The target was ribosomal protein L14 from Acytosteliales.

Target sequence: MIIKGSYMNVVDNTGAGMVQCIQLLKKKQTSRLIIGDLGVVVVKGMDVDMEKLKVKKHDVVYGIIIRTKQPVVRNSGIVIKNNLNGLILLNKKCEPLGSRIVGIIFEDVAKSRYLKTLVLSKHLI

Starting binder sequence: GLSLAEFVEEELREEFPEVKVARRPDGTRVIVVKKNDRYYVFYVKGNLLEINILKKEEALRALQ

In silico complex, binder last:
């Protein structure tokens, strides 16, 4: 369950490791964020400390949810469960800050208009 | 076709140069990859896929 104030893992190649949601976009602030939803996040932790980073600790950026702890049942009958909530970072124009998403990408996430450039080269579930 | 476990393992082998796999007695395939200092651990049993981000020691324990 992802709400305002939740911590989430960054699963792109921006260099950020952990963010905190400080505001929900296009939803009531008491609402729950699900896969495909947007939030305003603040970078709280870094994955690496190298100068090739696309963001810095304390940056405020947008993010789109692509993994949740809530189990998801796909039309194929596949059940997907994440033990950590995951997102990728976007700029204020809702364009990906990174160039890659780590790991498996699911088909319903790949249909997001915000992720098309990242997912074209990957096999989808 | 491919099982879910086979699909996940193949997809990860395309992305990562090293993929570690263990099979648990209950039929779960545990697949571990590393990116920087983070370990991604995939547990696949039948049609269930569970994805964790773990520290090194926890990821190694998952392979045992």
């Amino acid at each position: 369950m992802i709400i305002k104030g939740s911590y989430m893992n960054v699963v792109d190649n921006t260099g950020a490791g952990m963010v905190q949601c400080i505001q929900l976009l296009k939803k009531k602030q008491t609402s729950r964020l699900i896969i495909g939803d947007l939030g305003v996040v603040v970078v709280k932790g870094m994955d690496v400390d190298m100068e090739k980073l696309k963001v810095k600790k304390h940056d405020v950026v947008y993010g789109i949810i692509i993994r949740t702890k809530q189990p998801v049942v796909r039309n194929s009958g596949i059940v997907i469960k994440n033990n950590l909530n995951g997102l990728i970072l976007l700029n204020k124009k809702c364009e990906p800050l990174g160039s890659r998403i780590v790991g498996i990408i699911f088909e319903d996430v790949a249909k997001s208009r915000y992720l098309k450039t990242l997912v074209l080269s990957k096999h989808l579930i | 076709g491919l099982s879910l476990a086979e699909f996940v393992e193949e997809e990860l082998r395309e992305e990562f140069p090293e993929v570690k796999v263990a099979r648990r007695p209950d039929g779960t395939r545990v697949i571990v990859v590393k990116k920087n200092d983070r370990y991604y651990v995939f547990y696949v049993k039948g049609n269930l896929l569970e994805i964790n981000i773990l520290k090194k020691e926890e990821a190694l324990r998952a392979l045992q």

All structures and changes in binding described here were computed, not measured.

The first candidate had methionine in place of the binder's Glu15 and lysine in place of its Arg38, and its predicted binding deteriorated. Glu15, in the first helix, had formed a salt bridge with target Lys122, while Arg38, in the third strand, had hydrogen-bonded to the backbone of target Val10. The candidate could not be placed reliably. Methionine cannot form a salt bridge, but neither substitution could be blamed individually.

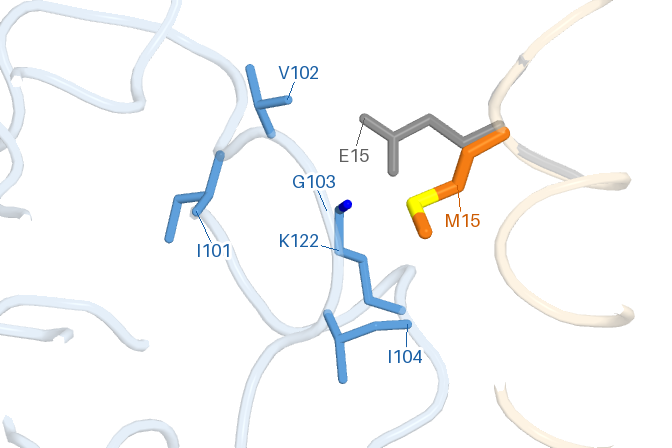
Methionine in place of Glu15, laid onto the parent's pose near target Val102, Ile104 and Lys122, with the old side chain gray, the new one orange and target residues blue. In every panel, a dashed line is a polar contact in that particular model; the description keeps to bonds found in a majority of the models.

With phenylalanine in place of Leu49, the predicted affinity fell. Leu49, in the binder's fourth strand, had paired its backbone with target Val79 and Lys81 and rested its side chain against target Phe106. No dependable pose emerged, suggesting that a rigid ring fitted poorly beside the paired strands.

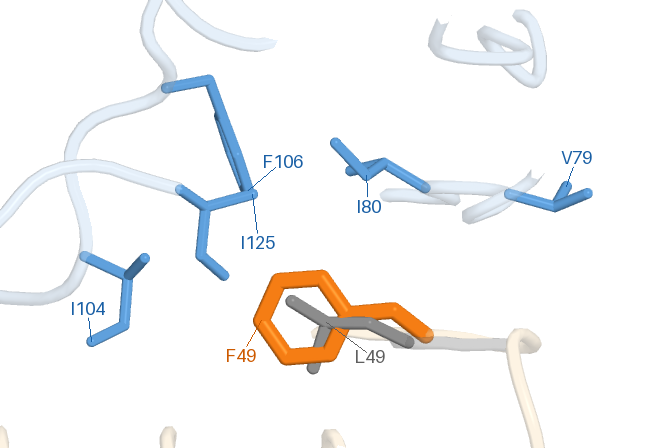
Phenylalanine in place of Leu49, laid onto the parent's pose near target Val79, Ile80 and Phe106.

Arginine in place of Phe7 counted as a gain in predicted binding. This helical phenylalanine had lain against target His123 and Leu124, whereas arginine only grazed Ile78, Leu124 and Ile125. Elsewhere, binder Glu15 gained a salt bridge with target Arg100, binder Phe42 met target Ile104, and binder Asn47 met target Gly77. The benefit may therefore have come from a resettling of the interface. This candidate became the parent.

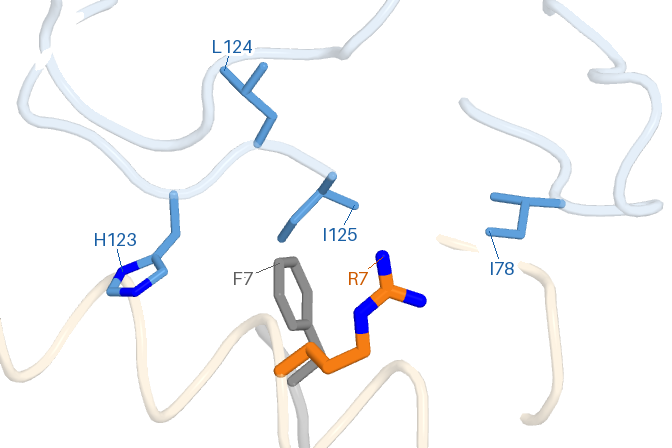
Arginine in place of Phe7, with target Ile78, His123, Leu124 and Ile125.

Tryptophan in place of Phe16 left the binder's modelled hold about as it was. Either ring at this loop position lay against target Val102, although binder Glu15 lost a hydrogen bond to the backbone of target Gly103. The larger ring apparently offered no net benefit, and Phe16 stayed.

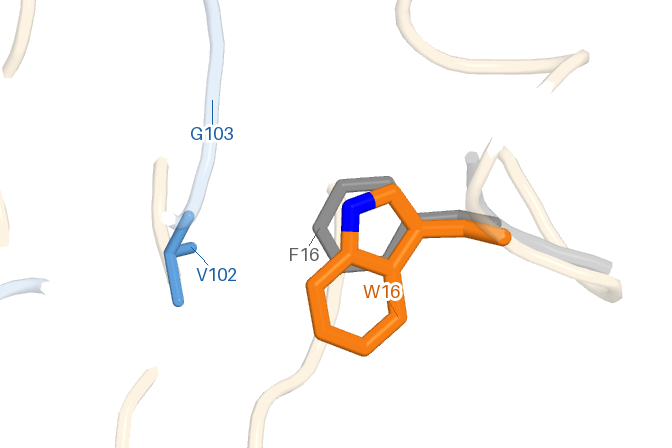
Tryptophan in place of Phe16, with target Val102 and Gly103.

With methionine in place of Leu4, the predicted association weakened. Leu4, early in the binder's helix, had packed against target Ile78, and the candidate had no reliable pose. Methionine is also hydrophobic, so leucine's compact, branched shape may have mattered.

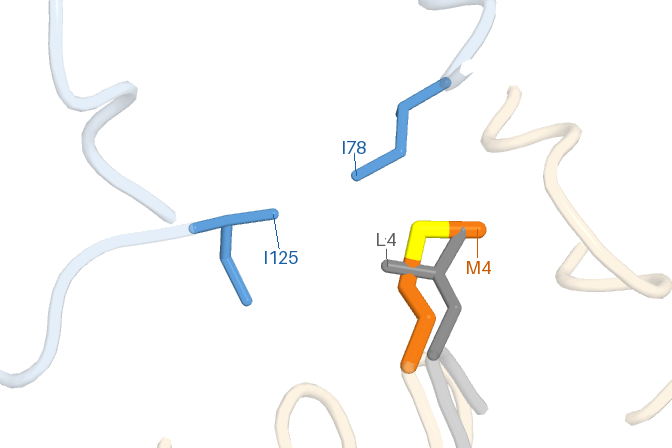
Methionine in place of Leu4, with target Ile78 and Ile125.

Between glutamine in place of Leu4 and the parent, the predicted advantage went to the parent. The binder's position again became uncertain. A polar amide was presumably a poor partner for the hydrocarbon side chain of target Ile78.

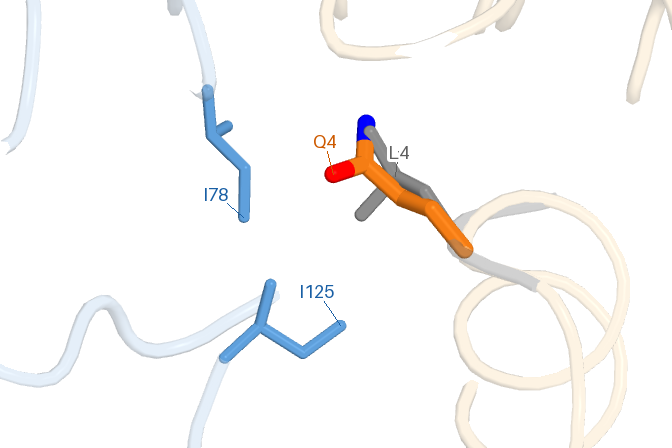
Glutamine in place of Leu4, laid onto the parent's pose near target Ile78 and Ile125.

For the candidate with glutamate in place of Leu4, computed binding deteriorated. It too lacked a trustworthy pose. Holding a carboxylate against target Ile78 would probably have stripped away water without supplying a countercharge.

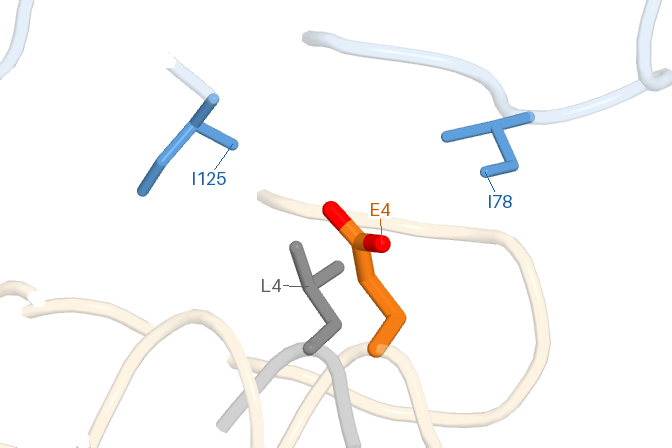
Glutamate in place of Leu4, with target Ile78 and Ile125.

With phenylalanine in place of Leu49 and tyrosine in place of Ile51, the expected affinity fell. Both original residues had touched target Phe106, and Ile51 had continued the backbone pairing to target Lys81 and Asn83. No reliable pose was found. Since Phe49 had already been unfavorable alone, the effect of tyrosine remained unknown.

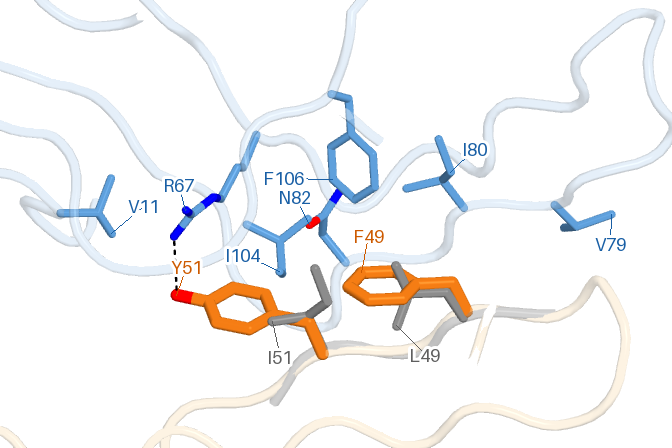
Phenylalanine in place of Leu49 and tyrosine in place of Ile51, with target Val79, Ile80, Asn82 and Phe106.

Isoleucine in place of Phe42, together with phenylalanine in place of Leu49, counted as a large loss in predicted binding. Phe42, in the binder's third strand, had covered target Ile104, near Leu49's contact with Phe106. The candidate could not be positioned with confidence. Removing one ring and adding another may have disrupted a shared hydrophobic patch, though Ile42 was never tested alone.

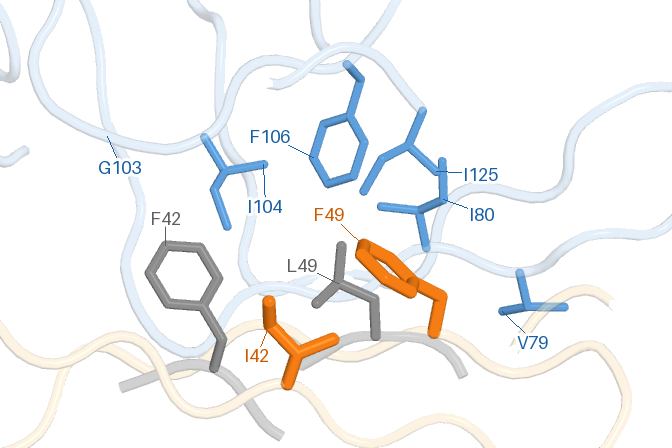
Isoleucine in place of Phe42 and phenylalanine in place of Leu49, with target Val79, Ile104 and Phe106.

Phenylalanine in place of Leu4 loosened the modelled hold. The ring kept the contact with target Ile78 and also reached Ile125, but binder Glu15 lost its salt bridge with target Arg100. The extra bulk may have shifted the helix. Leucine, preferred over every replacement tried, was retained.

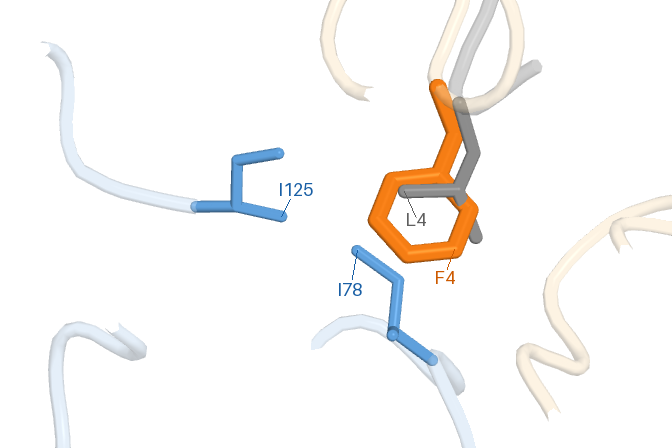
Phenylalanine in place of Leu4, with target Ile78 and Ile125.

With leucine in place of Arg38, the predicted association held roughly steady. Arginine's hydrogen bond to the backbone of target Val10 disappeared, and leucine found no consistent partner. That bond evidently contributed little, perhaps because water could replace it. The parent kept Arg38.

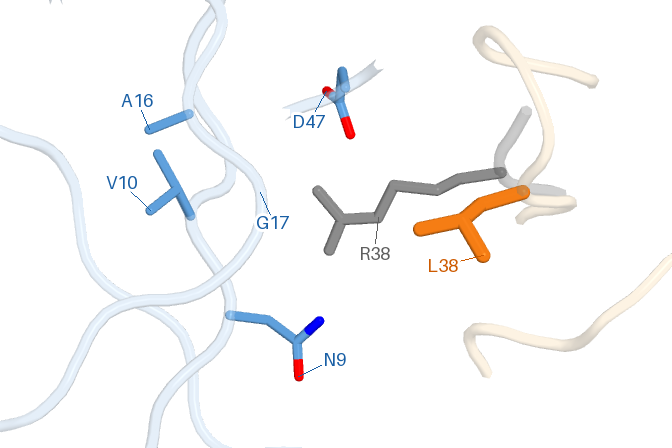
Leucine in place of Arg38, with target Asn9, Val10 and Gly17.

Between tyrosine in place of Phe42 and the parent, a large predicted advantage went to the candidate. Tyrosine preserved the ring's packing against target Ile104 and added a hydrogen bond to that residue's backbone. As the two side chains differ only by a hydroxyl, the new bond was the likely cause: the ring already held the group where it could find a partner. Tyr42 was carried forward.

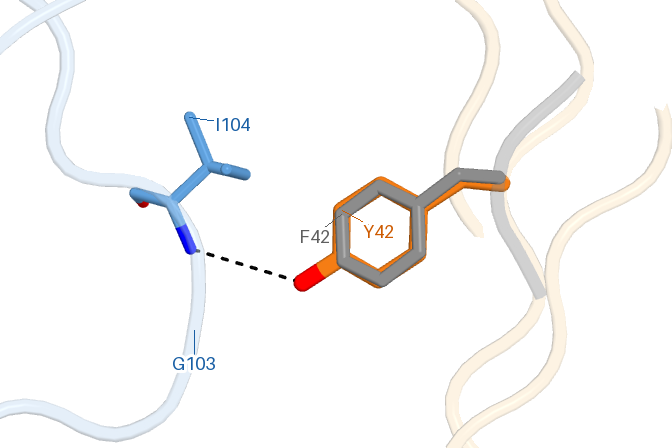
Tyrosine in place of Phe42, with target Gly103 and Ile104.

For the candidate with valine in place of Arg7, predicted binding deteriorated. Arginine lay against target Ile125 in this parent, and valine did the same, but binder Glu11 lost its hydrogen bond to target His123. The shorter side chain may have supported the helix less well against the target's C-terminal loop.

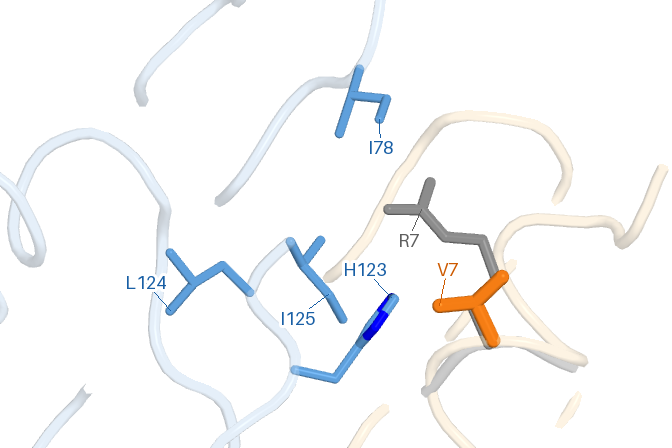
Valine in place of Arg7, with target His123, Leu124 and Ile125.

With glutamate in place of Lys35 and isoleucine in place of Asn47, the computed affinity fell. In the binder's second strand, the charge reversal traded a salt bridge with target Asp47 for one with Arg100, keeping contact with Val102. In the loop, the binder's Ile47 still paired with the backbone of target Val79 but lost asparagine's packing against Gly77 and Ile78. Binder Glu11 gained a hydrogen bond to the backbone of target His123. The new bonds apparently did not repay the losses, and either substitution could have been responsible.

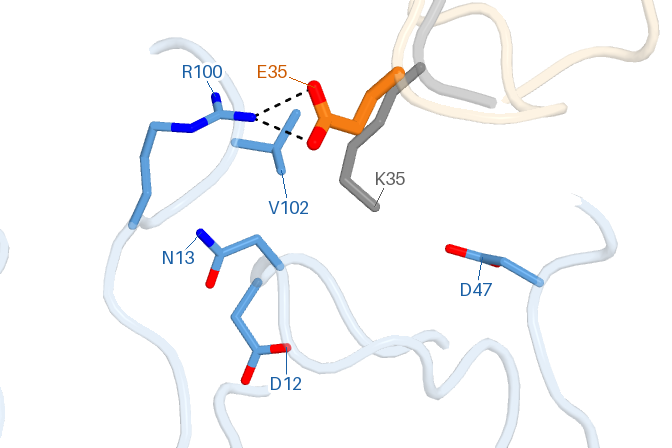
Glutamate in place of Lys35, with target Asp47, Arg100 and Val102.

Proline in place of Leu2 counted as neutral for predicted binding. Neither residue, in the binder's N-terminal loop, made lasting contact with the target, which probably explained the indifference. The substitution was not kept.

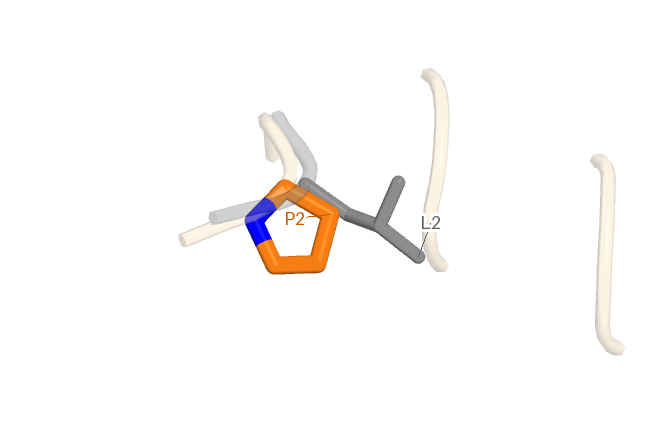
Proline in place of Leu2, with no target residue close enough to be drawn.

Tyrosine in place of Arg7, combined with arginine in place of Glu14, made the modelled hold far tighter. Where Arg7 had leaned on target Ile125, Tyr7 spanned Ile104, His123 and Ile125 and hydrogen-bonded to the His123 backbone. Farther along the helix, Arg14 settled against His123, which glutamate had only brushed. Binder Glu11 moved its hydrogen bond to the His123 backbone, Leu4 reached target Phe106 as Ile51 left it, and Arg38 met target Gly17. Tyrosine again combined packing with a backbone bond, a plausible source of the gain, but its share could not be separated from that of Arg14. Both substitutions entered the parent.

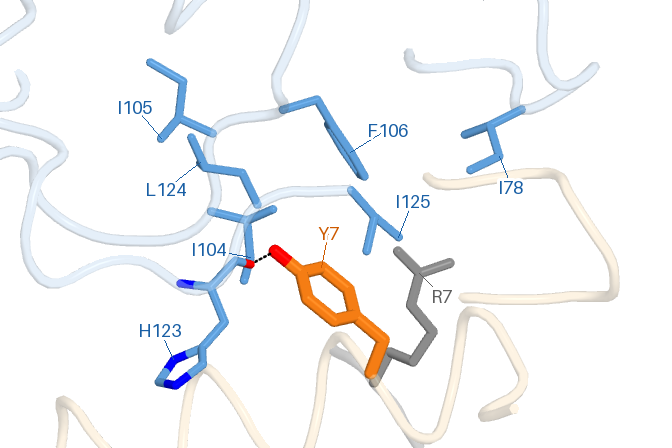
Tyrosine in place of Arg7, with target Ile104, His123 and Ile125.

With lysine in place of Arg14 and histidine in place of Asn52, the predicted association weakened. Lysine kept the charge but lost the contact with target His123, perhaps for lack of arginine's flat guanidinium group. His52, in the fourth strand, touched target Asn83 as asparagine had. Binder Leu4, Tyr7 and Val8 lost packing against target Phe106, His123 and Ile104, respectively. New contacts from binder Tyr7, Glu50 and Ile51 to the target's Leu124 backbone, Lys81 and Phe106 apparently did not compensate. Neither substitution was isolated.

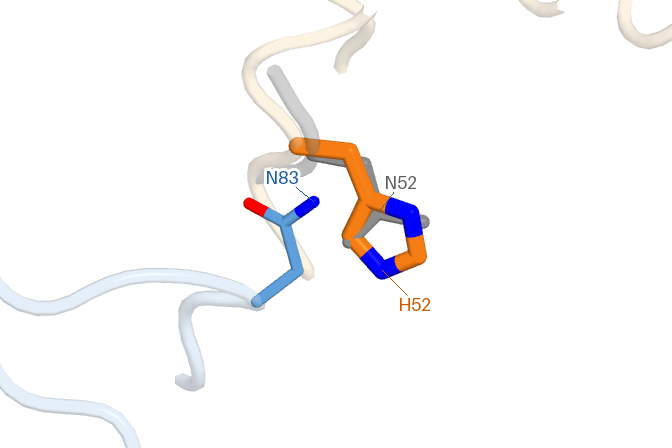
Histidine in place of Asn52, with target Asn83.

Between threonine in place of Asn52 and the parent, a large predicted advantage went to the parent. Threonine still touched target Asn83, so the local contact did not explain the result. Farther away, binder Tyr7 lost its packing and backbone bond at target His123, bonding to the Leu124 backbone instead, and binder Leu4 left target Phe106. Binder Glu11 gained a bond to His123, and Lys35 met target Asn13. Asn52 may have helped set the orientation of the whole binder.

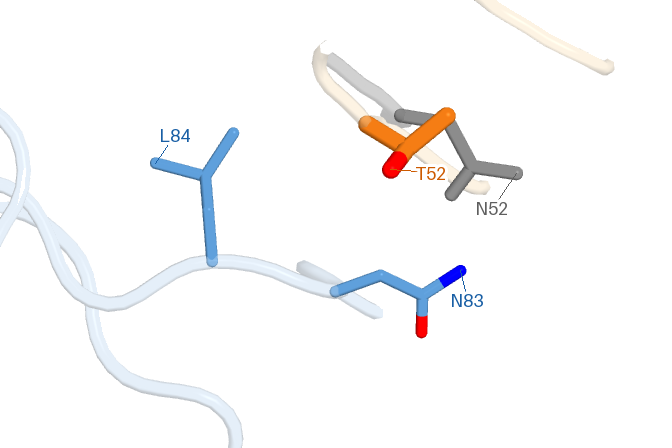
Threonine in place of Asn52, with target Asn83 and Leu84.

For the candidate with valine in place of Ile51 and isoleucine in place of Asn52, predicted binding deteriorated sharply. The original residues had supplied backbone pairing with target Lys81 and Asn83 and packing against Asn83, and no dependable pose remained. The result was consistent with a preference for asparagine at position 52, although the smaller Val51 could also have contributed.

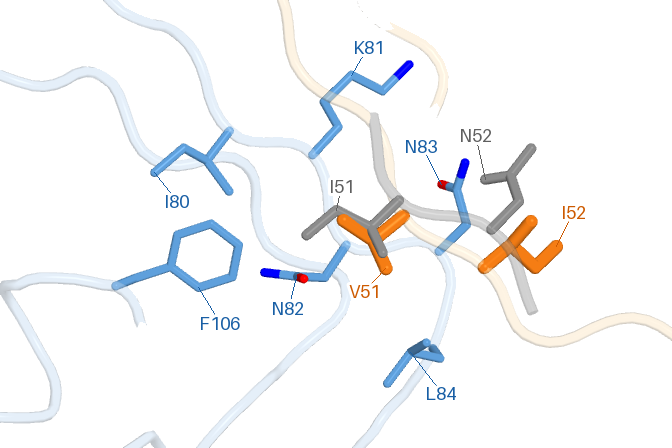
Valine in place of Ile51 and isoleucine in place of Asn52, with target Lys81, Asn83 and Phe106.

The best design overall carried Tyr7, Arg14 and Tyr42. Its modelled interface was confident, and its predicted binding was far better than that of the starting binder.

Final binder sequence: GLSLAEYVEEELRREFPEVKVARRPDGTRVIVVKKNDRYYVYYVKGNLLEINILKKEEALRALQ

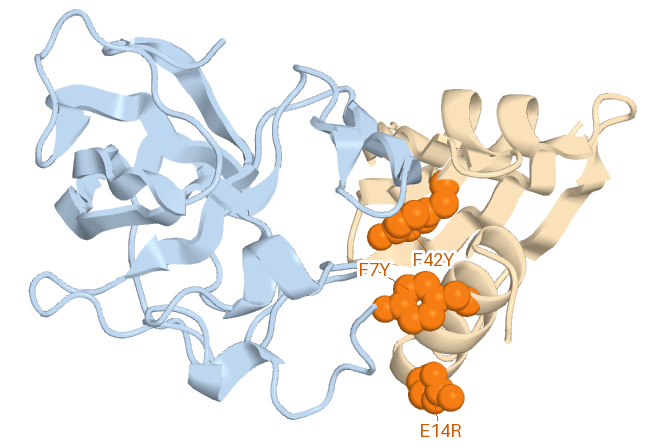
The whole final complex, with the target pale blue, the binder pale orange and the side chains that differ from the start as orange spheres.

For this target, the predictions favored a binder strand paired with the backbone of Val79, Lys81 and Asn83, carrying Leu49, Ile51 and Asn52. Beside it, they favored nonpolar cover for target Ile78, Ile104 and Phe106, with leucine at binder position 4. The largest predicted gains came with tyrosines that both packed and reached the target's backbone: Tyr42 at Ile104, and Tyr7 at His123, the latter accompanied by Arg14. The best design also kept the salt bridges from binder Glu15 to target Lys122 and from binder Lys35 to target Asp47, though neither position was tested alone. Binder positions 2, 16 and 38 tolerated the single substitutions tried. The predictions argued against polar, flexible or bulky replacements for Leu4, phenylalanine at position 49, valine at position 7 and giving up Asn52.